Minibinder variants against a Nocardioidaceae SRPBCC family protein

The target was an SRPBCC family protein from Nocardioidaceae: MRALIRREVPLAVPAAAAWEYVTDWPSQSDWVPHTRVEHADPAAPARGVGGRIRAWSGLGRIGFWDTMTITSWEVRPDGGGRCEVLHTGTVVRGEGEFEVVADGPDASRFLWSELAVVPGGRLGALGWKVARPVIERLLDQGLAVLKERLEGGPEEAARA

The starting binder had this sequence: SWRAKLEDLLRFLQELEAAVFAVVASEKAETGDEAEDREIDEEGRTILEIVYAGIRRVREAMQ

A model of the two together, with the target as the first chain:
């Protein structure tokens, strides 16, 4: 079955600044808990359809790979944008979406959606009931760090 | 630090453990059927085995 997690955070920065930061994939290492993110193929575009991303979630050799291919890419005139990815690994499967929506010239919202493939049957459903609130809490913790870094000053926002 | 990061990971896994117990209790309260309750308990143990394996690996790394 498929299950949707969607989280969002308001940002006191222009949409263009938020978009640049959240689509600088290695910057996710700074705000996604227990995760290091990098470009999976430096010869492929860093941004745009066909881009490849990989994340190691864990510590040292305790963890798992989450590999992704960018499948949709849209930049809007107001500086916001939308990006879809397909999770191509064995542990994390499904589709992800990052969206930045302008909220006037000096504010924006970041929306993070995951449409996860969850194993079927009662065991899969029970496992998801366990995992979902923990995942949502971790994502909210990450979004709080993201907000702090973006709103914390030009040097942090300019690192993209 | 490395140890601080391992301690954070351990806390996360312990939160996951507590969540398993809470969800199992909630599911059993909704059914009221002994056969289904046993099935839910077995499924909870399966998930807990994975969580405990993770906890064990983190604790070993902290030694």
């Amino acid at each position: 079955m498929r299950a949707l997690i969607r989280r969002e955070v308001p940002l006191a920065v222009p949409a263009a600044a938020a978009w640049e930061y959240v689509t600088d994939w290695p910057s996710q290492s700074d705000w996604v808990p227990h995760t290091r993110v990098e470009h999976a193929d430096p010869a492929a575009p860093a941004r745009g359809v066909g881009g490849r991303i990989r994340a190691w979630s864990g510590l040292g050799r305790i963890g798992f790979w989450d590999t992704m291919t960018i499948t949709s890419w849209e930049v809007r005139p107001d500086g916001g944008g939308r990006c879809e990815v397909l999770h191509t690994g064995t542990v994390v499967r499904g589709e992800g979406e990052f969206e930045v929506v302008a909220d006037g010239p000096d504010a924006s919202r970041f929306l993070w959606s995951e449409l996860a493939v969850v194993p079927g049957g009662r065991l899969g459903a029970l496992g998801w009931k366990v995992a979902r609130p923990v995942i949502e809490r971790l994502l909210d913790q990450g979004l709080a760090v993201l907000k702090e870094r973006l709103e914390g000053g030009p040097e942090e926002a300019a690192r993209a | 630090s490395w140890r601080a990061k391992l301690e954070d990971l351990l806390r996360f896994l312990q939160e996951l453990e507590a969540a398993v117990f809470a969800v199992v209790a909630s599911e059993k309260a909704e059914t009221g059927d002994e056969a289904e309750d046993r099935e839910i308990d077995e499924e909870g143990r399966t998930i807990l085995e994975i969580v405990y394996a993770g906890i064990r690996r983190v604790r070993e790394a902290m030694q």

All structures and binding outcomes here were predicted by computer, not measured.

After L16P+I47M, the binder was predicted to hold the target more loosely than the starting design, which remained the incumbent. Neither could be placed reliably on the target, so contacts offered no explanation. Proline may have disrupted the binder's first helix, but its effect was not isolated.

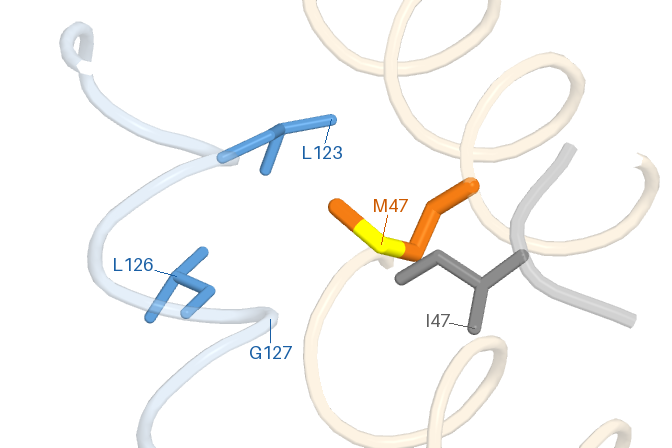
I47M beside target L123, L126 and G127, with the old side chain gray, the new one orange and target residues blue. Each close-up shows one of several predicted models, with close polar atoms joined by dashes; a bond that most other predictions lack is treated as absent in the text.

The modeled complex suggested that A19Q+I47L greatly tightened binding, and this mutant became the incumbent. The binder now had a defined position: Q19, in its first helix, lay against target V130, P133 and V134, while L47, in its second, met target L123, L126 and G127. Both helices thus engaged a largely nonpolar helical stretch, though the credit could not be divided between the replacements.

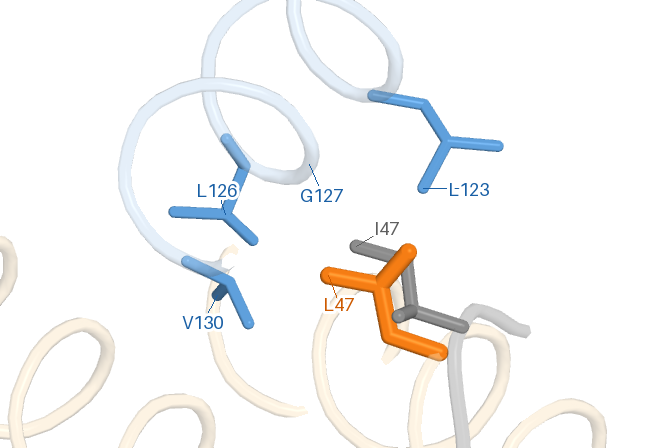
I47L with target L123, L126, G127 and V130.

The W2L+R57L mutant was expected to be far less able to bind than the incumbent. Binder W2 had covered target L59 and G60, whereas leucine reached only L59. Binder position 57 kept its contact with target I62 and shed a positive charge close to the binder's own R61. These modest changes did not explain so large a loss.

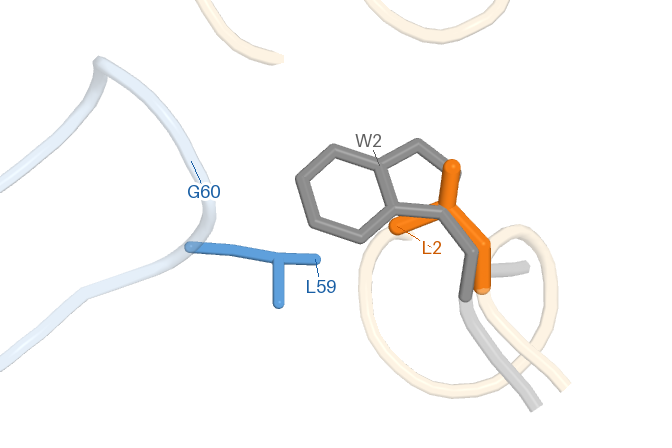
W2L with target L59 and G60.

With I40D, the binder was predicted to bind far less avidly. I40, in its second helix, had only grazed target R122 and L126, yet the mutant lost any dependable placement. Aspartate favors helices poorly and added charge to an already acidic stretch, which may have outweighed any attraction to the arginine.

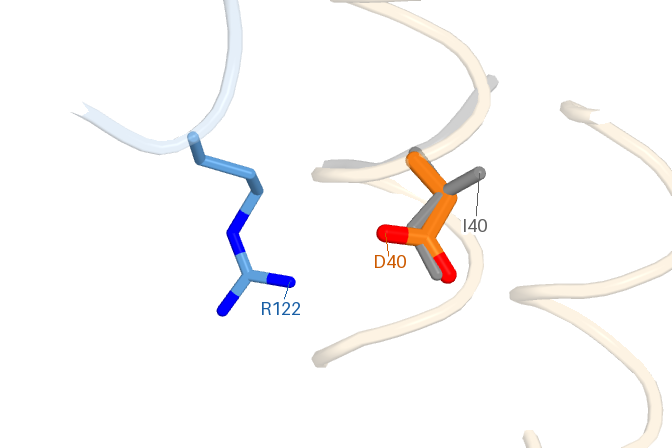
I40D laid onto the incumbent's pose, near target R122.

Upon F12N+V23Y, the complex was predicted to form much less readily. Binder F12 had rested on target V134 and L138, and binder V23 on target L126, K129 and V130. The mutant's position was uncertain. A polar amide facing a greasy patch, a bulky ring in place of valine, or both could have been responsible.

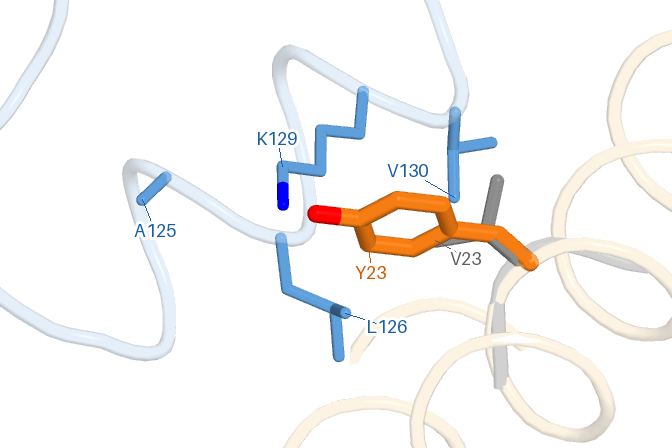
V23Y laid onto the incumbent's pose, near target A125, L126, K129 and V130.

After F12E+V20F, the computed grip on the target was far looser than the incumbent's, and no trustworthy arrangement emerged. Glutamate put a charge where binder F12 had met target V134 and L138, while phenylalanine added bulk where binder V20 had met target V130. Either might have spoiled the fit of the first helix.

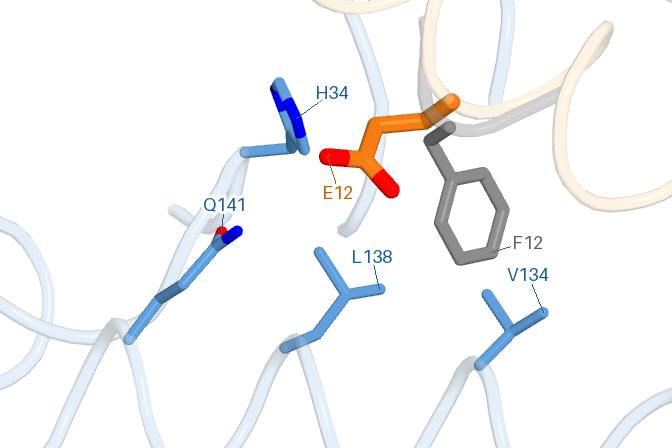
F12E with target H34, V134, L138 and Q141.

Modeling suggested that L6Y+E27I greatly loosened binding, leaving the mutant without a settled position. Binder L6 had touched target L59, and binder E27 had lain against target L126 and K129, forming a salt bridge with the lysine. Isoleucine could not supply that bridge, a plausible cost that this pair alone could not establish.

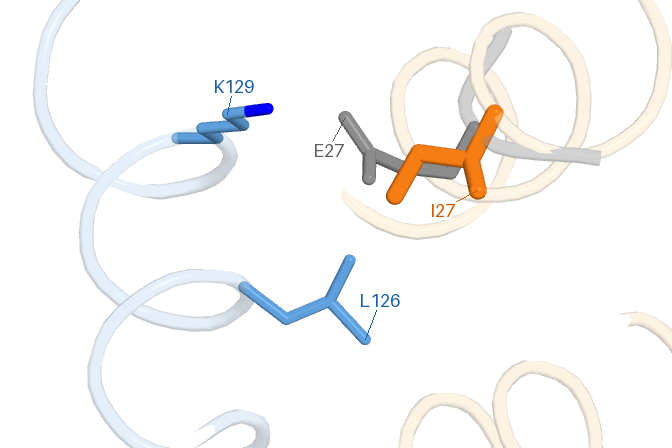
E27I laid onto the incumbent's pose, near target L126 and K129.

The W2R+E36D mutant was expected to be about as able to bind as the incumbent and was not kept. Binder R2 only brushed target L59 and missed G60, but D36 preserved the salt bridge to target R122, and binder D8 gained contact with target H34. Tryptophan therefore looked dispensable here, casting some suspicion on R57L in the earlier pair.

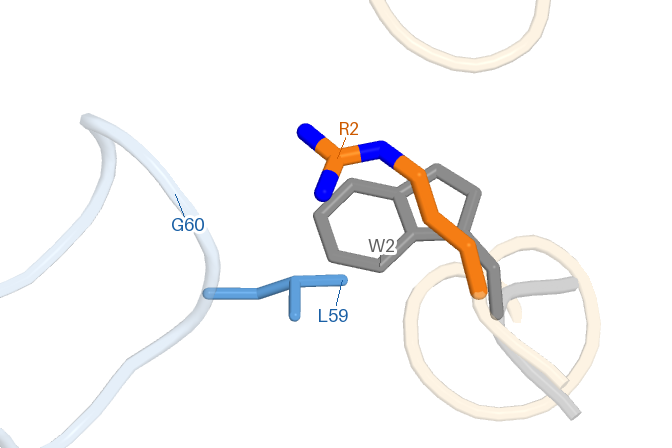
W2R with target L59 and G60.

With L9M+E43I, the binder was predicted to bind more avidly, and both replacements were carried forward. Binder M9 retained target L59 and also reached H34. Binder I43 gave up a salt bridge to target R122 but still lay against R122 and L123, and added L126. Broader packing may have repaid the lost charge pair, although neither replacement was tested alone. Elsewhere, binder D8 gained a hydrogen bond to target H34 and binder I40 settled against target R122, while binder K5, V23 and E27 lost packing against target L59, L126 and K129, respectively.

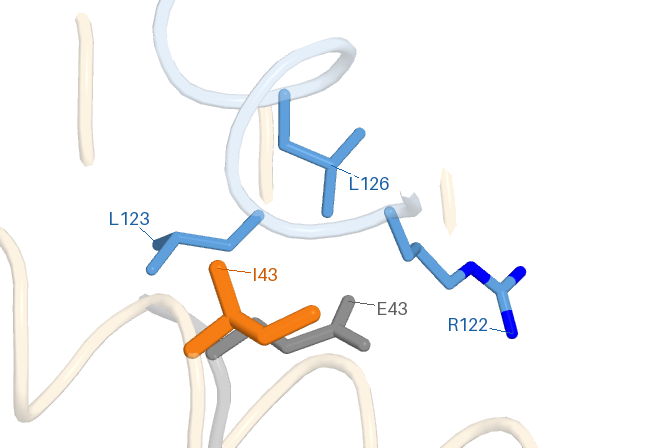
E43I with target R122, L123 and L126.

Upon F12I, the complex was predicted to form more readily, making this mutant the incumbent. Binder F12 had contacted target V134 and L138, whereas isoleucine kept only L138. Added contact therefore did not explain the gain. A smaller side chain that was still hydrophobic may simply have fitted more comfortably.

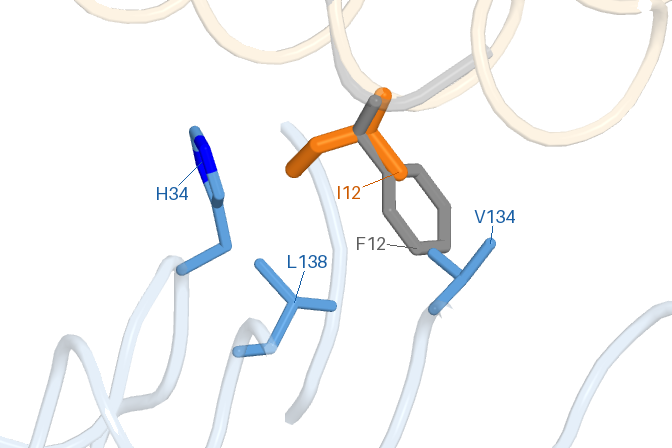
F12I with target H34, V134 and L138.

After V20F alone, the binder was predicted to hold on far more loosely. Either side chain touched target V130, and binder L47 even regained contact with target L126, so the contacts did not account for the drop. The ring may have been too large for the site. This replacement could also have sufficed to sink F12E+V20F.

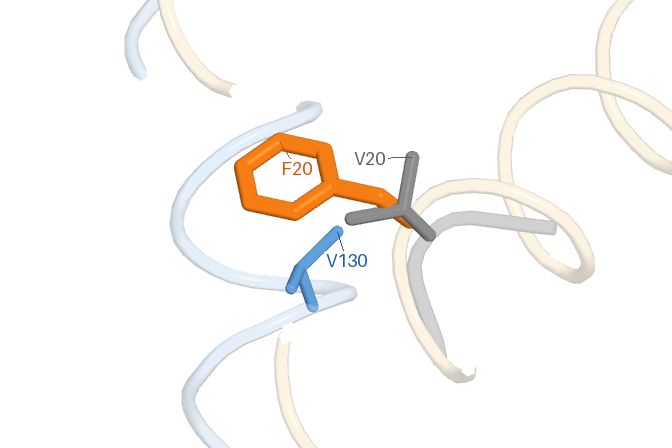
V20F with target V130.

The modeled complex suggested that L16H+I40L loosened binding relative to the incumbent. Binder L16 had touched target V134, and histidine spread across V130, A131 and V134. Binder L40 only skimmed target R122 and L126, where isoleucine had rested against R122. A polar ring on a nonpolar surface, or weaker packing at position 40, could have caused the decline.

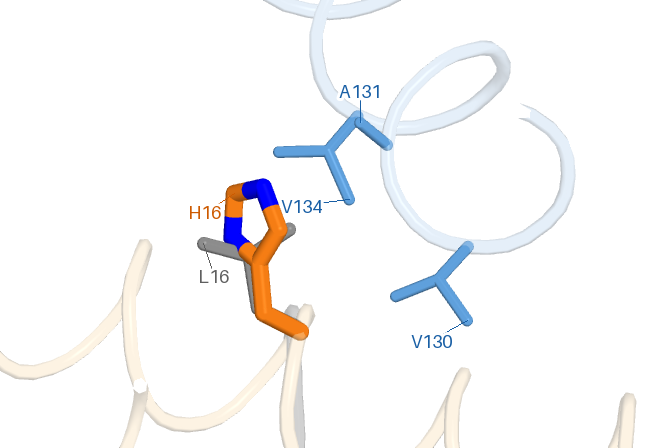
L16H with target V130, A131 and V134.

The V23F+I43L mutant was expected to be far less able to bind and could not be positioned with confidence. Binder V23 had sat against target K129 and V130, and binder I43 against target R122, L123 and L126. Both aromatic replacements at position 23 had now accompanied large losses, suggesting limited room, though neither came alone.

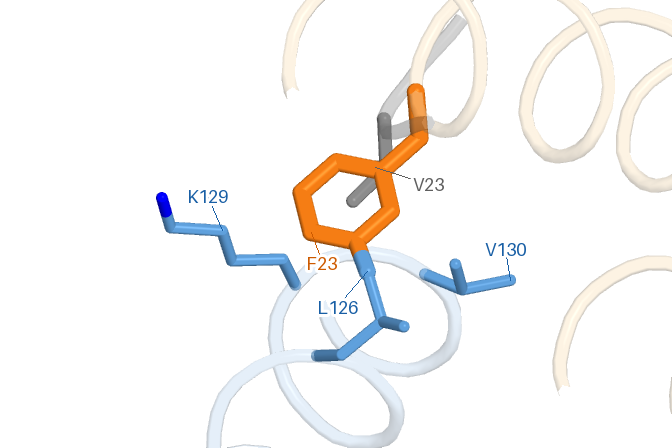
V23F with target L126, K129 and V130.

With E27D+E39A, the binder was predicted to bind far less avidly, and its placement became unreliable. Binder E27 had touched target L126 and paired with K129, while binder E39 had paired with target R122. Shortening one acid and removing the other may have cost both helices their salt bridges to these residues.

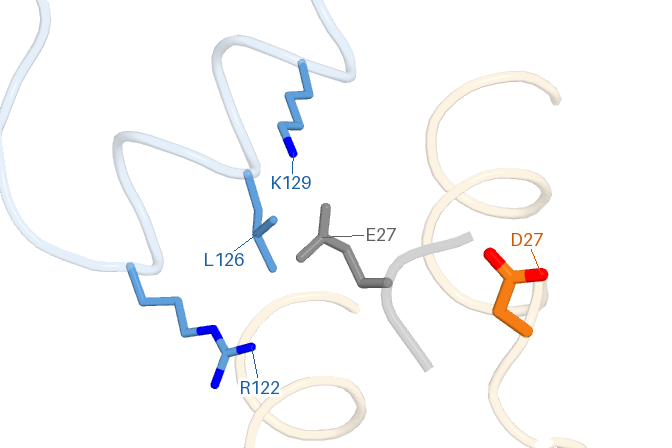
E27D laid onto the incumbent's pose, near target R122, L126 and K129.

Upon L47I, the complex was predicted to form about as readily, and the incumbent kept its leucine. Binder I47 held on to target L123 but lost G127. Because restoring the starting residue mattered so little, A19Q seemed the likelier source of the early gain, although the surrounding design had since changed.

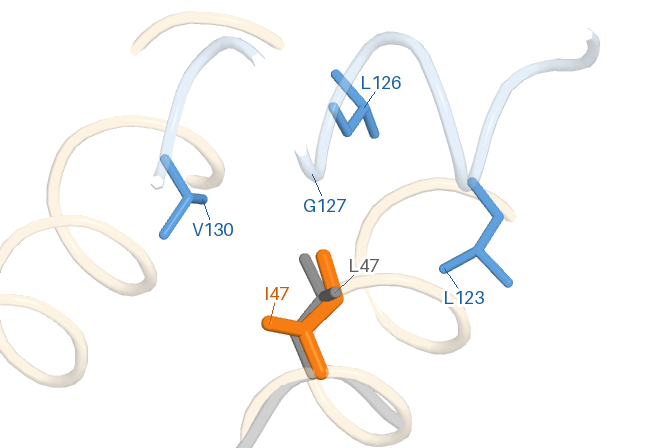
L47I with target L123, L126, G127 and V130.

After Q14E, the computed hold on the target was about as tight as before, and the replacement was not retained. Neither side chain at this position in the binder's first helix made lasting contact with the target, which probably explained the tolerance for a new charge.

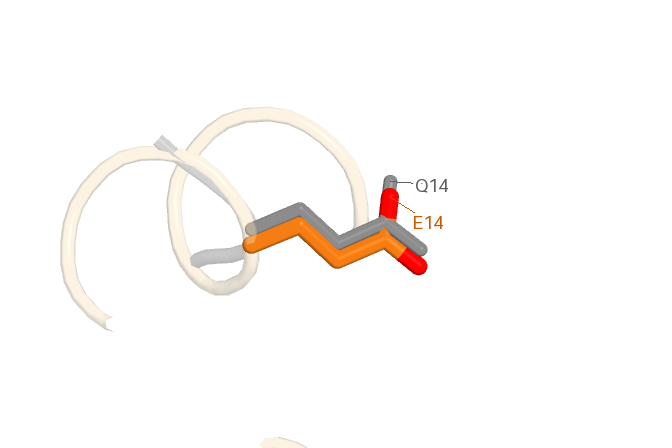
Q14E, with no target residue near enough to be drawn.

The modeled complex suggested that L6Y+T31S left binding essentially unchanged, so the incumbent stayed. Binder Y6 rested on target L59, which leucine had only grazed, while binder S31 lost threonine's faint contact with target R122. Tolerance of tyrosine here pointed toward E27I as the more damaging part of L6Y+E27I.

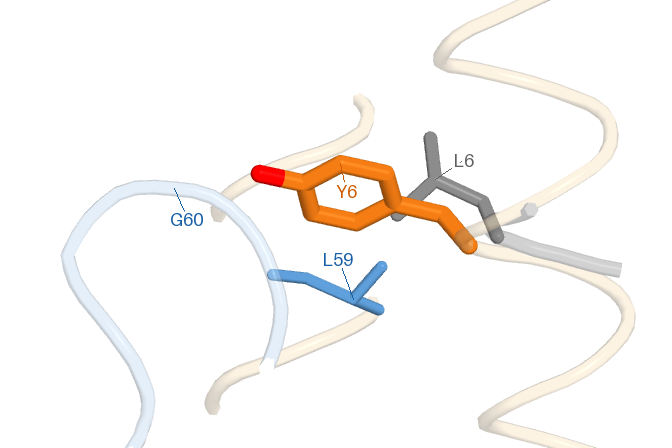
L6Y with target L59 and G60.

The best design carried L9M+F12I+A19Q+E43I+I47L, had a confidently modeled interface, and was predicted to bind far better than the start: SWRAKLEDMLRILQELEAQVFAVVASEKAETGDEAEDREIDEIGRTLLEIVYAGIRRVREAMQ

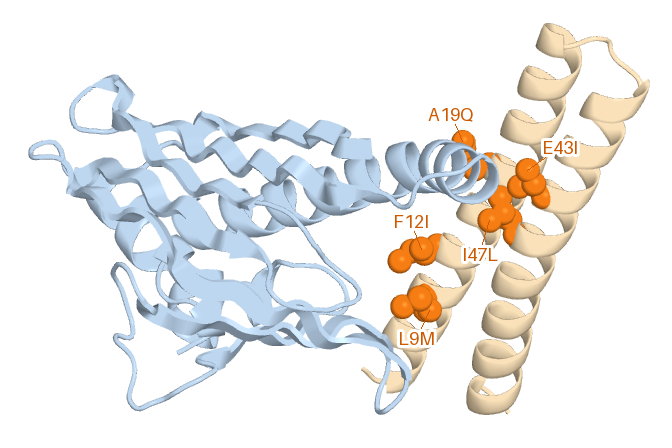
The final complex, with the target pale blue, the binder pale orange and side chains that differ from the start as orange spheres.

Overall, the predictions favored a binder that covered the target's helical surface from R122 to L138 with mostly aliphatic side chains. On the binder's first helix, I12, L16, V20 and V23 met target L138, V134, V130 and K129, with glutamine at position 19 reaching target V130 and P133. On the second, I40, I43 and either leucine or isoleucine at 47 covered the region around target R122 and L123. Binder D8 and M9 engaged target H34, while binder W2, M9 and R57 met the target's strand residues L59 and I62.

The favored design flanked this packing with glutamates, pairing binder E15, E27 and E39 with target R137, K129 and R122, respectively. The clearest things to avoid were phenylalanine at binder position 20 and aspartate at 40, and isoleucine was preferred to phenylalanine at 12. With less certainty, because the evidence came from paired replacements, the predictions also disfavored aromatic rings at 23, polar residues at 12, proline or histidine at 16, and giving up E27, E39 or R57.